# Mutating an antibody Fv against a Shinella phage tail assembly protein

The target is a phage tail assembly protein from Shinella, possibly a single domain of it: MTTISLSKPISNGAKTVSSLTWRTIKLGDYPVILTACSSLAQGQLGAFSEDLLNLLAHFSGLPRSAVDEIDEVDGQPVLDSLADHLAAHMAKLKN

The starting Fv, numbered sequentially along each chain: VH: EVQLQQSGPELVKPGASVKISCKASGYKSSFHIDHWVKQSHGKSLEWVGYTFALGDLTGYNQKFKSKATLTLDNSSRTAYMELRSLTSEDSAVYYCVRISFTPGGDPGYYWGQGTTLTVSS VL: DIKMTQSPSSMYASLGERVTITCKASQGISKFLSWFQQKPGKSPKTLIYRADKLADGVPSRFSGSGSGQDYSLTISSLEYEDMGIYYCLQDKVLPLTFGAGTKLELK

Structure prediction before any mutation:
Amino acid sequence: MTTISLSKPISNGAKTVSSLTWRTIKLGDYPVILTACSSLAQGQLGAFSEDLLNLLAHFSGLPRSAVDEIDEVDGQPVLDSLADHLAAHMAKLKN
Amino acid sequence: EVQLQQSGPELVKPGASVKISCKASGYKSSFHIDHWVKQSHGKSLEWVGYTFALGDLTGYNQKFKSKATLTLDNSSRTAYMELRSLTSEDSAVYYCVRISFTPGGDPGYYWGQGTTLTVSS
Amino acid sequence: DIKMTQSPSSMYASLGERVTITCKASQGISKFLSWFQQKPGKSPKTLIYRADKLADGVPSRFSGSGSGQDYSLTISSLEYEDMGIYYCLQDKVLPLTFGAGTKLELK
Repeated sequence: MTTISLSKPISNGAKTVSSLTWRTIKLGDYPVILTACSSLAQGQLGAFSEDLLNLLAHFSGLPRSAVDEIDEVDGQPVLDSLADHLAAHMAKLKN
Repeated sequence: EVQLQQSGPELVKPGASVKISCKASGYKSSFHIDHWVKQSHGKSLEWVGYTFALGDLTGYNQKFKSKATLTLDNSSRTAYMELRSLTSEDSAVYYCVRISFTPGGDPGYYWGQGTTLTVSS
Repeated sequence: DIKMTQSPSSMYASLGERVTITCKASQGISKFLSWFQQKPGKSPKTLIYRADKLADGVPSRFSGSGSGQDYSLTISSLEYEDMGIYYCLQDKVLPLTFGAGTKLELK
């Protein structure tokens, strides 16, 4: 379980969210990961940006409306944490 | 904060090859796209191509596809651009540029200091 | 490829003057546009991203606007440190394409 703290908490409905915990990666999660890679390979940076936010919502378990409220100060640390989580499992699949 | 350190200036003869490096400090993830940009004296910036570690993706501007080879050594956090068959037209300042994406759509643009390439007989 | 047409190519302006620079994309880019400032011998510095969002550490006298194909960068009150060359960049699709630049000089 990988968890990342937010320096500026967000709201999910009535709940305050001060940290994100990434869902365990299962084989059924790979289509959303591969969608982002495909967008970049096709040169669709606008779509790639959107795909990254969808990945974040997918693996945090938060709705996009909550993800969209993540402060800019937390953006890079959050995405770095998610990328490390995904990279570890992508490496296992190559084996 | 991300900082990009490029290799030093190069003075080379026509026909040679050169390999320019770009090392990132603070680089932790596969979601960053590392781009290369050429700036000719007195001219606009031209995009050369990118590398992206997740999925081992590389893309090229068609204009530079026969000129440049882009690689990424993720373990050392270093991107490389090799330019081959150099001519005076290749003399320029070359930048590595990292684009990072954040929630809320904040693309961070982090520029290296530039590498001056001079191709001279 | 999306062509970025930037205007003017150069201009002279006085301290305290309001300055506006424009970029037109050859097709809609949905606010995937950034503005950069470059001083002689230096790397470009990001001013504006996503058409209208101010980058960290950039003075509030800078602002961006626009949508679709038409975008503007405005300096509300020119300061001496604002001299340099300004570029727009579209980052909606590859290849990345830049405007030709606007050289801003003190009158």

Every structure and every statement about binding below comes from computational prediction, not from measurement.

1. Heavy-chain L54A + light-chain F32I is predicted to be severely damaging. In the starting design, heavy-chain L54 in CDR-H2 rests against target C37, and light-chain F32 in CDR-L1 covers target G46. The variant has no reliable pose from which to read new contacts. Both mutations shrink a nonpolar side chain, so lost surface contact is a plausible cause, but either could be responsible.

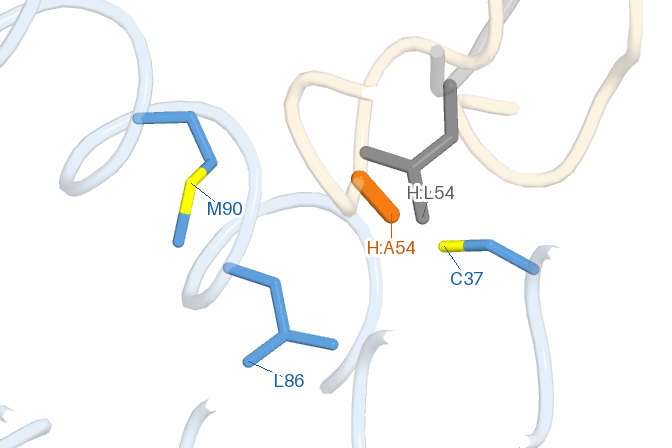
Heavy-chain L54A near target C37, L86 and M90, with the old side chain in gray, the new one in orange and target residues in blue. Each close-up shows one of several predicted models, with close polar atoms joined by dashes; the discussion ignores those that don't recur across predictions.

2. With light-chain F32Y + L94N, the modelled interaction gets much weaker. Light-chain L94 in CDR-L3 lies against target G43 and L45 and forms a backbone hydrogen bond with G43. Asparagine puts a polar amide in this nonpolar contact, while tyrosine adds a hydroxyl to the ring over target G46. The variant cannot be placed with confidence, and this step does not separate the two effects.

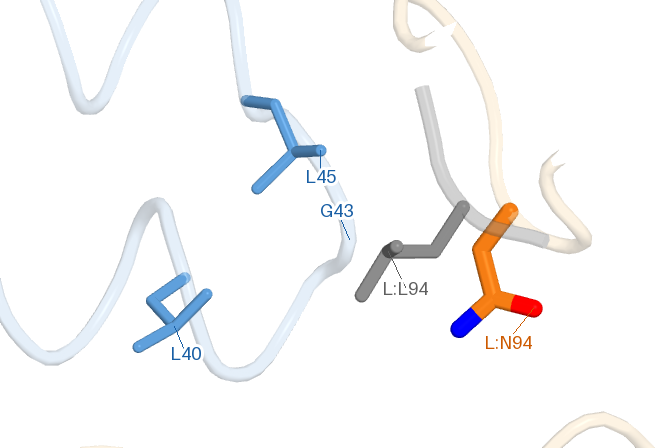
Light-chain L94N, overlaid on the starting design's pose, with target L40, G43 and L45.

3. Heavy-chain F31M + L57M is predicted to be tolerated, without a clear gain. Heavy-chain F31 in CDR-H1 fills a hydrophobic patch of target L52, L55, L79, L82, A83 and L86, of which methionine reaches only L52, L79 and A83. In CDR-H2, heavy-chain M57 keeps target L40 and trades C37 for A41. A loss at one site may offset a gain at the other. The starting design remains the running best.

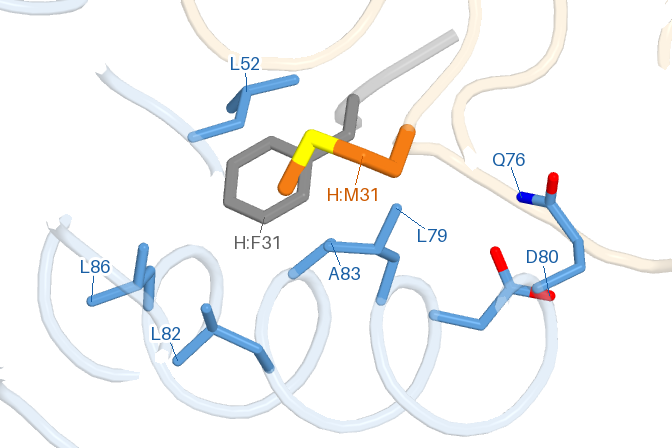
Heavy-chain F31M among target L52, Q76, L79, D80, L82, A83 and L86.

4. The variant with heavy-chain S29P + light-chain K92D is predicted to bind better and becomes the running best. Heavy-chain position 29 only grazes the target before and after, and light-chain position 92 keeps its backbone hydrogen bonds to target L45 and G46. The new contacts arise elsewhere: heavy-chain S30 hydrogen-bonds to target D80, and heavy-chain L54 moves from target C37 to A83 and A87. Proline may stiffen CDR-H1 in a useful shape, though neither mutation is tested alone.

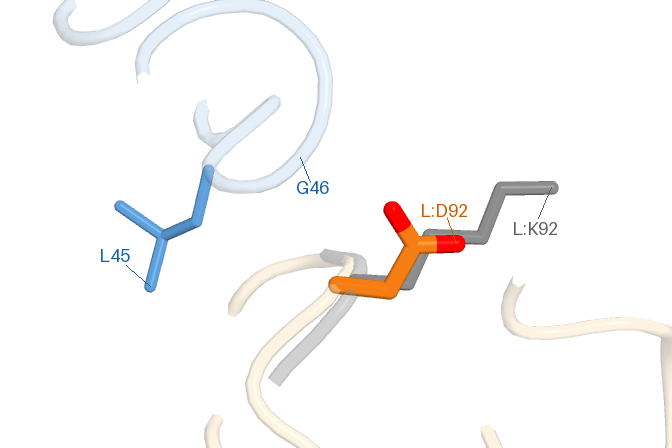
Light-chain K92D beside target L45 and G46.

5. Heavy-chain F31Y + L54I is predicted to be highly damaging. In the running best, heavy-chain F31 sits among target L52, L79, L82 and A83, and heavy-chain L54 meets target A83, A87 and M90. No dependable pose emerges for the variant. A hydroxyl may be costly to bury among leucines, and isoleucine's branch near the backbone may fit poorly where leucine sat.

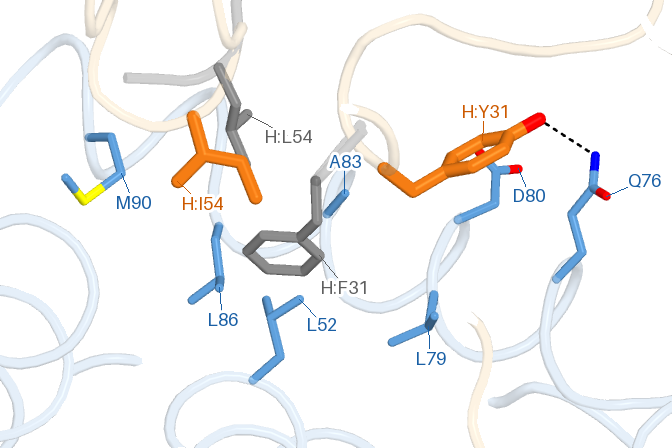
Heavy-chain F31Y + L54I with target L52, Q76, L79, D80, A83, L86 and M90.

6. Heavy-chain H32P makes the modelled interaction weaker. The histidine, in CDR-H1, only brushes target Q76, and proline makes no lasting contact. Heavy-chain S30 gains target L79, but heavy-chain L54 loses target A83 and A87, and light-chain F32 loses target S49. These scattered changes suggest that proline, with its restricted backbone and missing amide hydrogen, reshapes the loop and shifts the Fv.

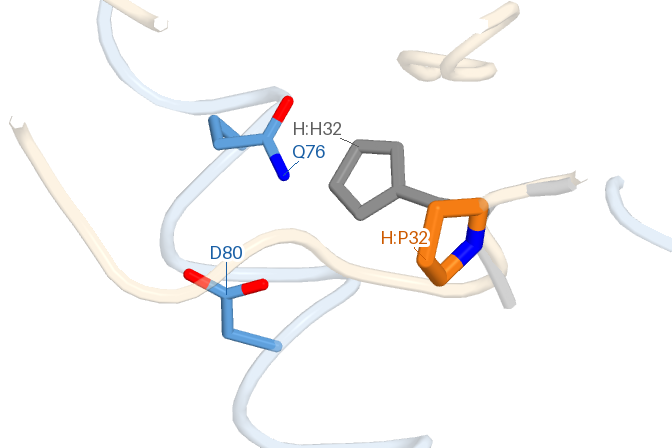
Heavy-chain H32P near target Q76 and D80.

7. With heavy-chain F52L, the Fv is predicted to bind worse. The CDR-H2 phenylalanine presses against target L40 and F48, whereas leucine hardly reaches L40. Heavy-chain I33 also loses target L40, heavy-chain L54 loses target A87, and the hydrogen bond from heavy-chain S30 to target D80 disappears. The broad ring seems to support the surrounding packing in a way that a smaller nonpolar side chain cannot.

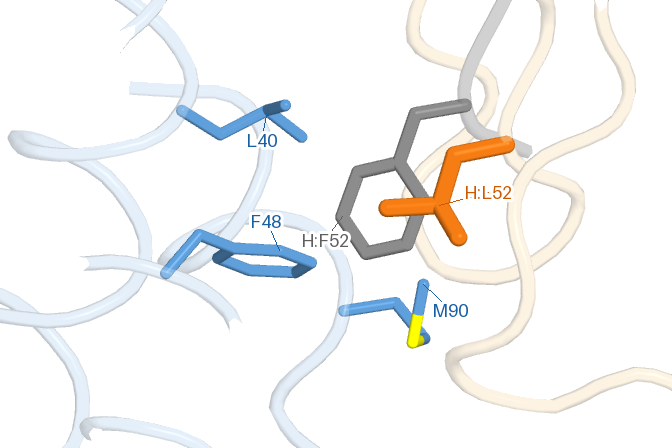
Heavy-chain F52L with target L40, F48 and M90.

8. Light-chain D92T is predicted to be tolerated, and the running best stays as it is. Threonine makes the same backbone hydrogen bonds to target L45 and G46 as aspartate. Because these bonds use main-chain atoms, the side chain and its charge appear to matter little.

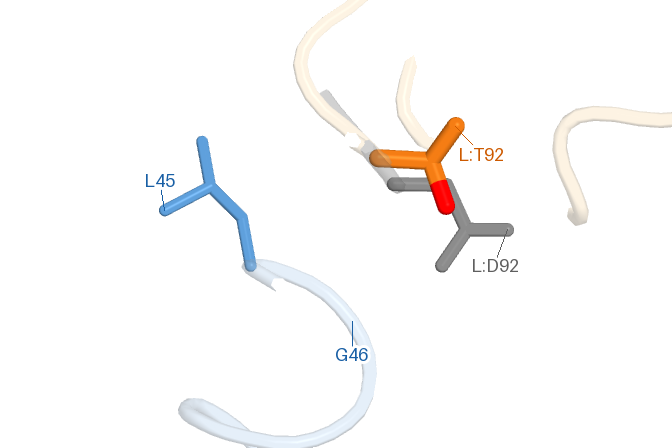
Light-chain D92T beside target L45 and G46.

9. After light-chain L96F, the modelled interaction gets far weaker. This CDR-L3 leucine makes only a glancing contact with target L45, and the variant's pose is too uncertain to interpret. The contacts do not explain so large a loss. The bulkier ring might crowd the target or the neighboring binder loops.

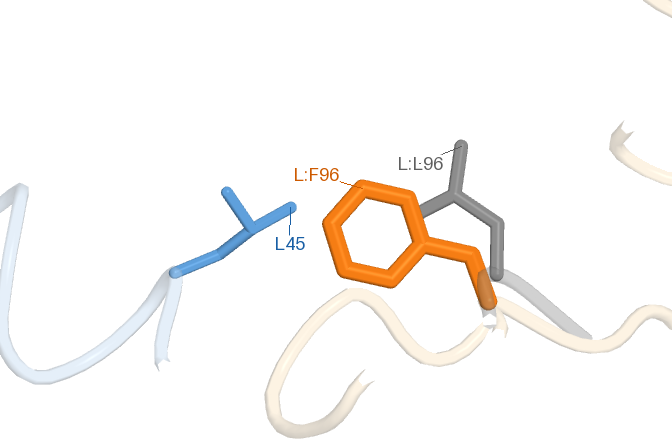
Light-chain L96F, overlaid on the running best's pose, with target L45.

10. Heavy-chain S30T is predicted to be very damaging. The serine hydrogen-bonds to target D80, and although threonine also has a hydroxyl, the variant yields no trustworthy pose. Its added methyl group may crowd the site or alter the conformation of CDR-H1. Even a chemically conservative mutation can have a large predicted effect.

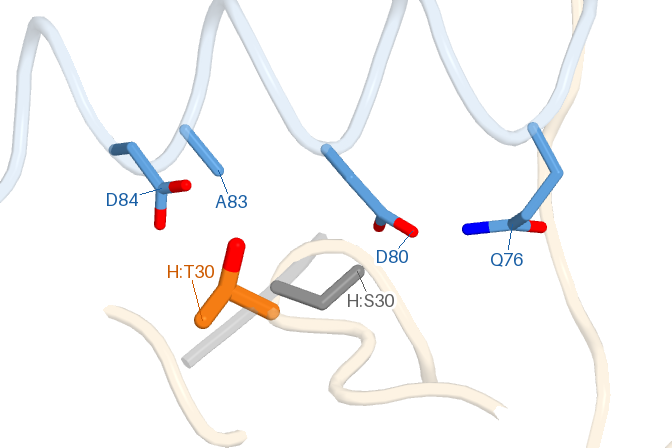
Heavy-chain S30T near target Q76, D80, A83 and D84.

11. Light-chain D92Y + V93L leaves the modelled interaction about the same and is not carried forward. Light-chain Y92 keeps the backbone hydrogen bonds and adds packing against target G46. Light-chain L93 settles against target Q44, which valine only skimmed. Meanwhile, heavy-chain S30 loses its hydrogen bond to target D80, so the added contact may be offset, or may simply be worth little.

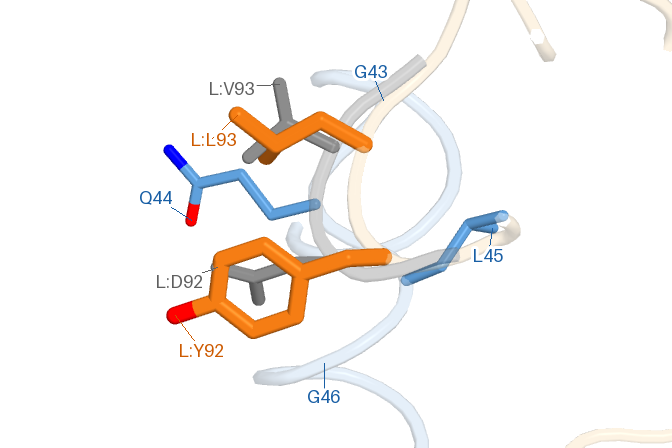
Light-chain D92Y + V93L along target G43, Q44, L45 and G46.

12. Heavy-chain L57M is predicted to be advantageous and joins the running best. Leucine here contacts only target L40, while the longer, flexible methionine spans target C37, L40 and A41, apparently following this nonpolar helix face more closely. Light-chain Y49 also gains a hydrogen bond to target E72. In step 3, heavy-chain F31M may have masked this benefit, although the background differed too.

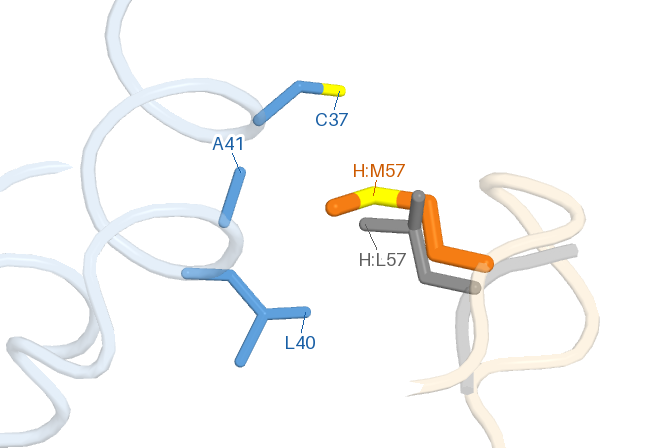
Heavy-chain L57M against target C37, L40 and A41.

13. The heavy-chain S30K variant is predicted to bind worse. In the current running best, the serine lies at the edge of contact with target D80 and A83. Lysine touches target D80 and D84, with a backbone hydrogen bond to the first and a salt bridge to the second, and heavy-chain Y27 and P29 gain target Q76. However, heavy-chain F31 loses target L82, and heavy-chain I33 loses target L40 and F48. The new polar contacts seem to come at the cost of more valuable hydrophobic packing.

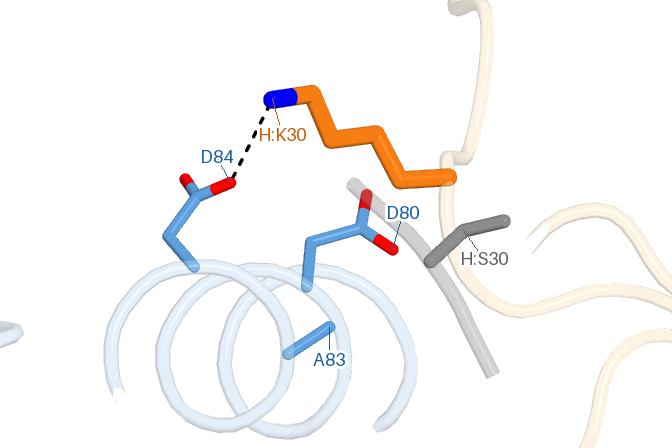
Heavy-chain S30K with target D80, A83 and D84.

14. With heavy-chain F31Y + F101Y, the modelled interaction gets much weaker. Heavy-chain Y31 leaves target L52, L55, L82 and L86, keeping L79 and A83 and turning toward the polar Q76 and D80. In CDR-H3, heavy-chain Y101 retains target F48 and S49 but loses L52. A new salt bridge from heavy-chain K28 to target D84 does not compensate. The leucine-rich patch probably disfavors hydroxyl groups, though neither mutation can be blamed alone.

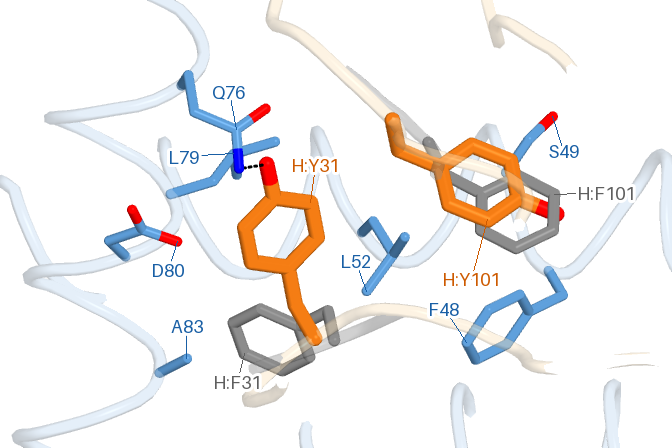
Heavy-chain F31Y + F101Y with target F48, S49, L52, Q76, L79, D80 and A83.

15. Heavy-chain F31M + T102Y is predicted to be damaging. Methionine again covers less than phenylalanine, giving up target L55, L82 and L86 while gaining a backbone hydrogen bond to target D80. In CDR-H3, heavy-chain T102 lies against target G75, whereas the larger tyrosine meets target L79 instead. Heavy-chain M57 also loses target C37. An underfilled hydrophobic patch may contribute, as may the extra bulk at heavy-chain position 102.

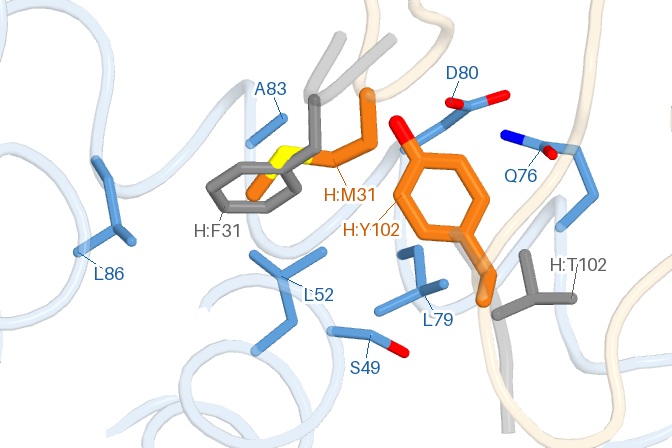
Heavy-chain F31M + T102Y with target S49, L52, Q76, L79, D80, A83 and L86.

16. Heavy-chain G55A + light-chain F32Y is predicted to bind better and becomes the running best. Light-chain Y32 keeps the ring contacts with target G46 and S49 and adds a hydrogen bond to the G46 backbone. Heavy-chain A55 in CDR-H2 lightly touches target C37 and M90, where glycine had no stable contact, and heavy-chain K28 gains a salt bridge to target D84. Either mutation may supply the gain. Since tyrosine fits here, light-chain L94N becomes the likelier cause of the loss in step 2.

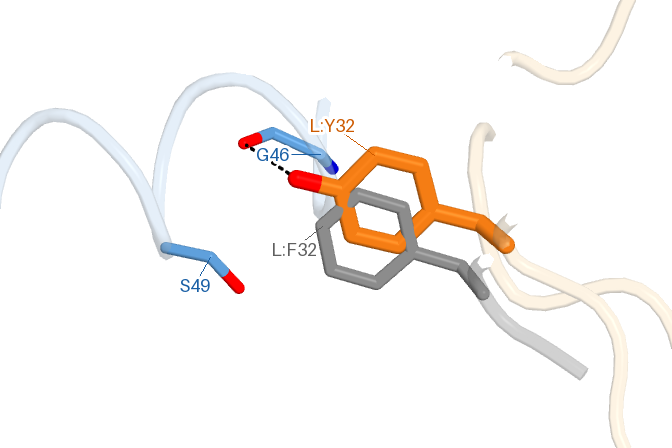
Light-chain F32Y beside target G46 and S49.

The best design overall carries heavy-chain S29P + G55A + L57M and light-chain F32Y + K92D. It has a confidently modelled interface and is predicted to bind far better than the starting design: VH: EVQLQQSGPELVKPGASVKISCKASGYKPSFHIDHWVKQSHGKSLEWVGYTFALADMTGYNQKFKSKATLTLDNSSRTAYMELRSLTSEDSAVYYCVRISFTPGGDPGYYWGQGTTLTVSS VL: DIKMTQSPSSMYASLGERVTITCKASQGISKYLSWFQQKPGKSPKTLIYRADKLADGVPSRFSGSGSGQDYSLTISSLEYEDMGIYYCLQDDVLPLTFGAGTKLELK

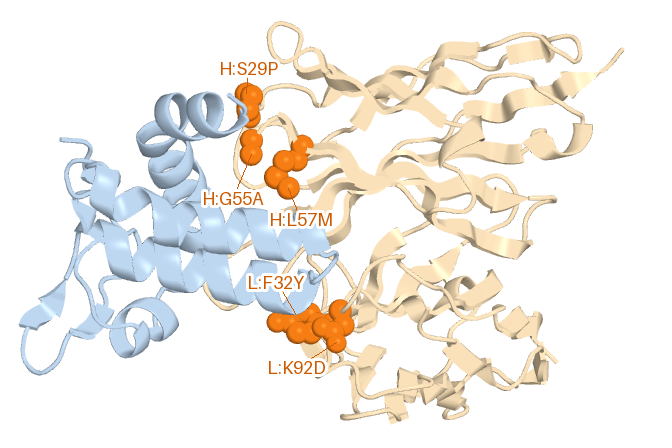
The final complex, with the target in pale blue, the binder in pale orange and side chains that differ from the start as orange spheres.

Against this target, the predictions favor close nonpolar packing along the helices. Heavy-chain F31 fills the patch around target L52, L55, L79, L82 and A83, with heavy-chain F101 and P103 covering neighboring surface. Heavy-chain F52 appears to need its aromatic ring at target L40 and F48, alongside heavy-chain I33. Methionine suits heavy-chain position 57 at target C37, L40 and A41, and leucine is best kept at heavy-chain position 54 and light-chain position 94.

Polar contacts are favored around that core. Heavy-chain S30 meets target D80, and heavy-chain K28 and D56 pair with target D84 and K94. Light-chain positions 92 and 94 bond to the backbone of target G43, L45 and G46, with position 92 accepting varied side chains, while light-chain Y32 offers both a ring and a hydroxyl to target G46.

The predictions argue against threonine or lysine at heavy-chain position 30, proline at heavy-chain position 32, leucine at heavy-chain position 52 and phenylalanine at light-chain position 96. On the evidence of paired mutations, they also discourage tyrosine or methionine at heavy-chain position 31. More generally, they disfavor gaining a polar contact at the expense of hydrophobic packing.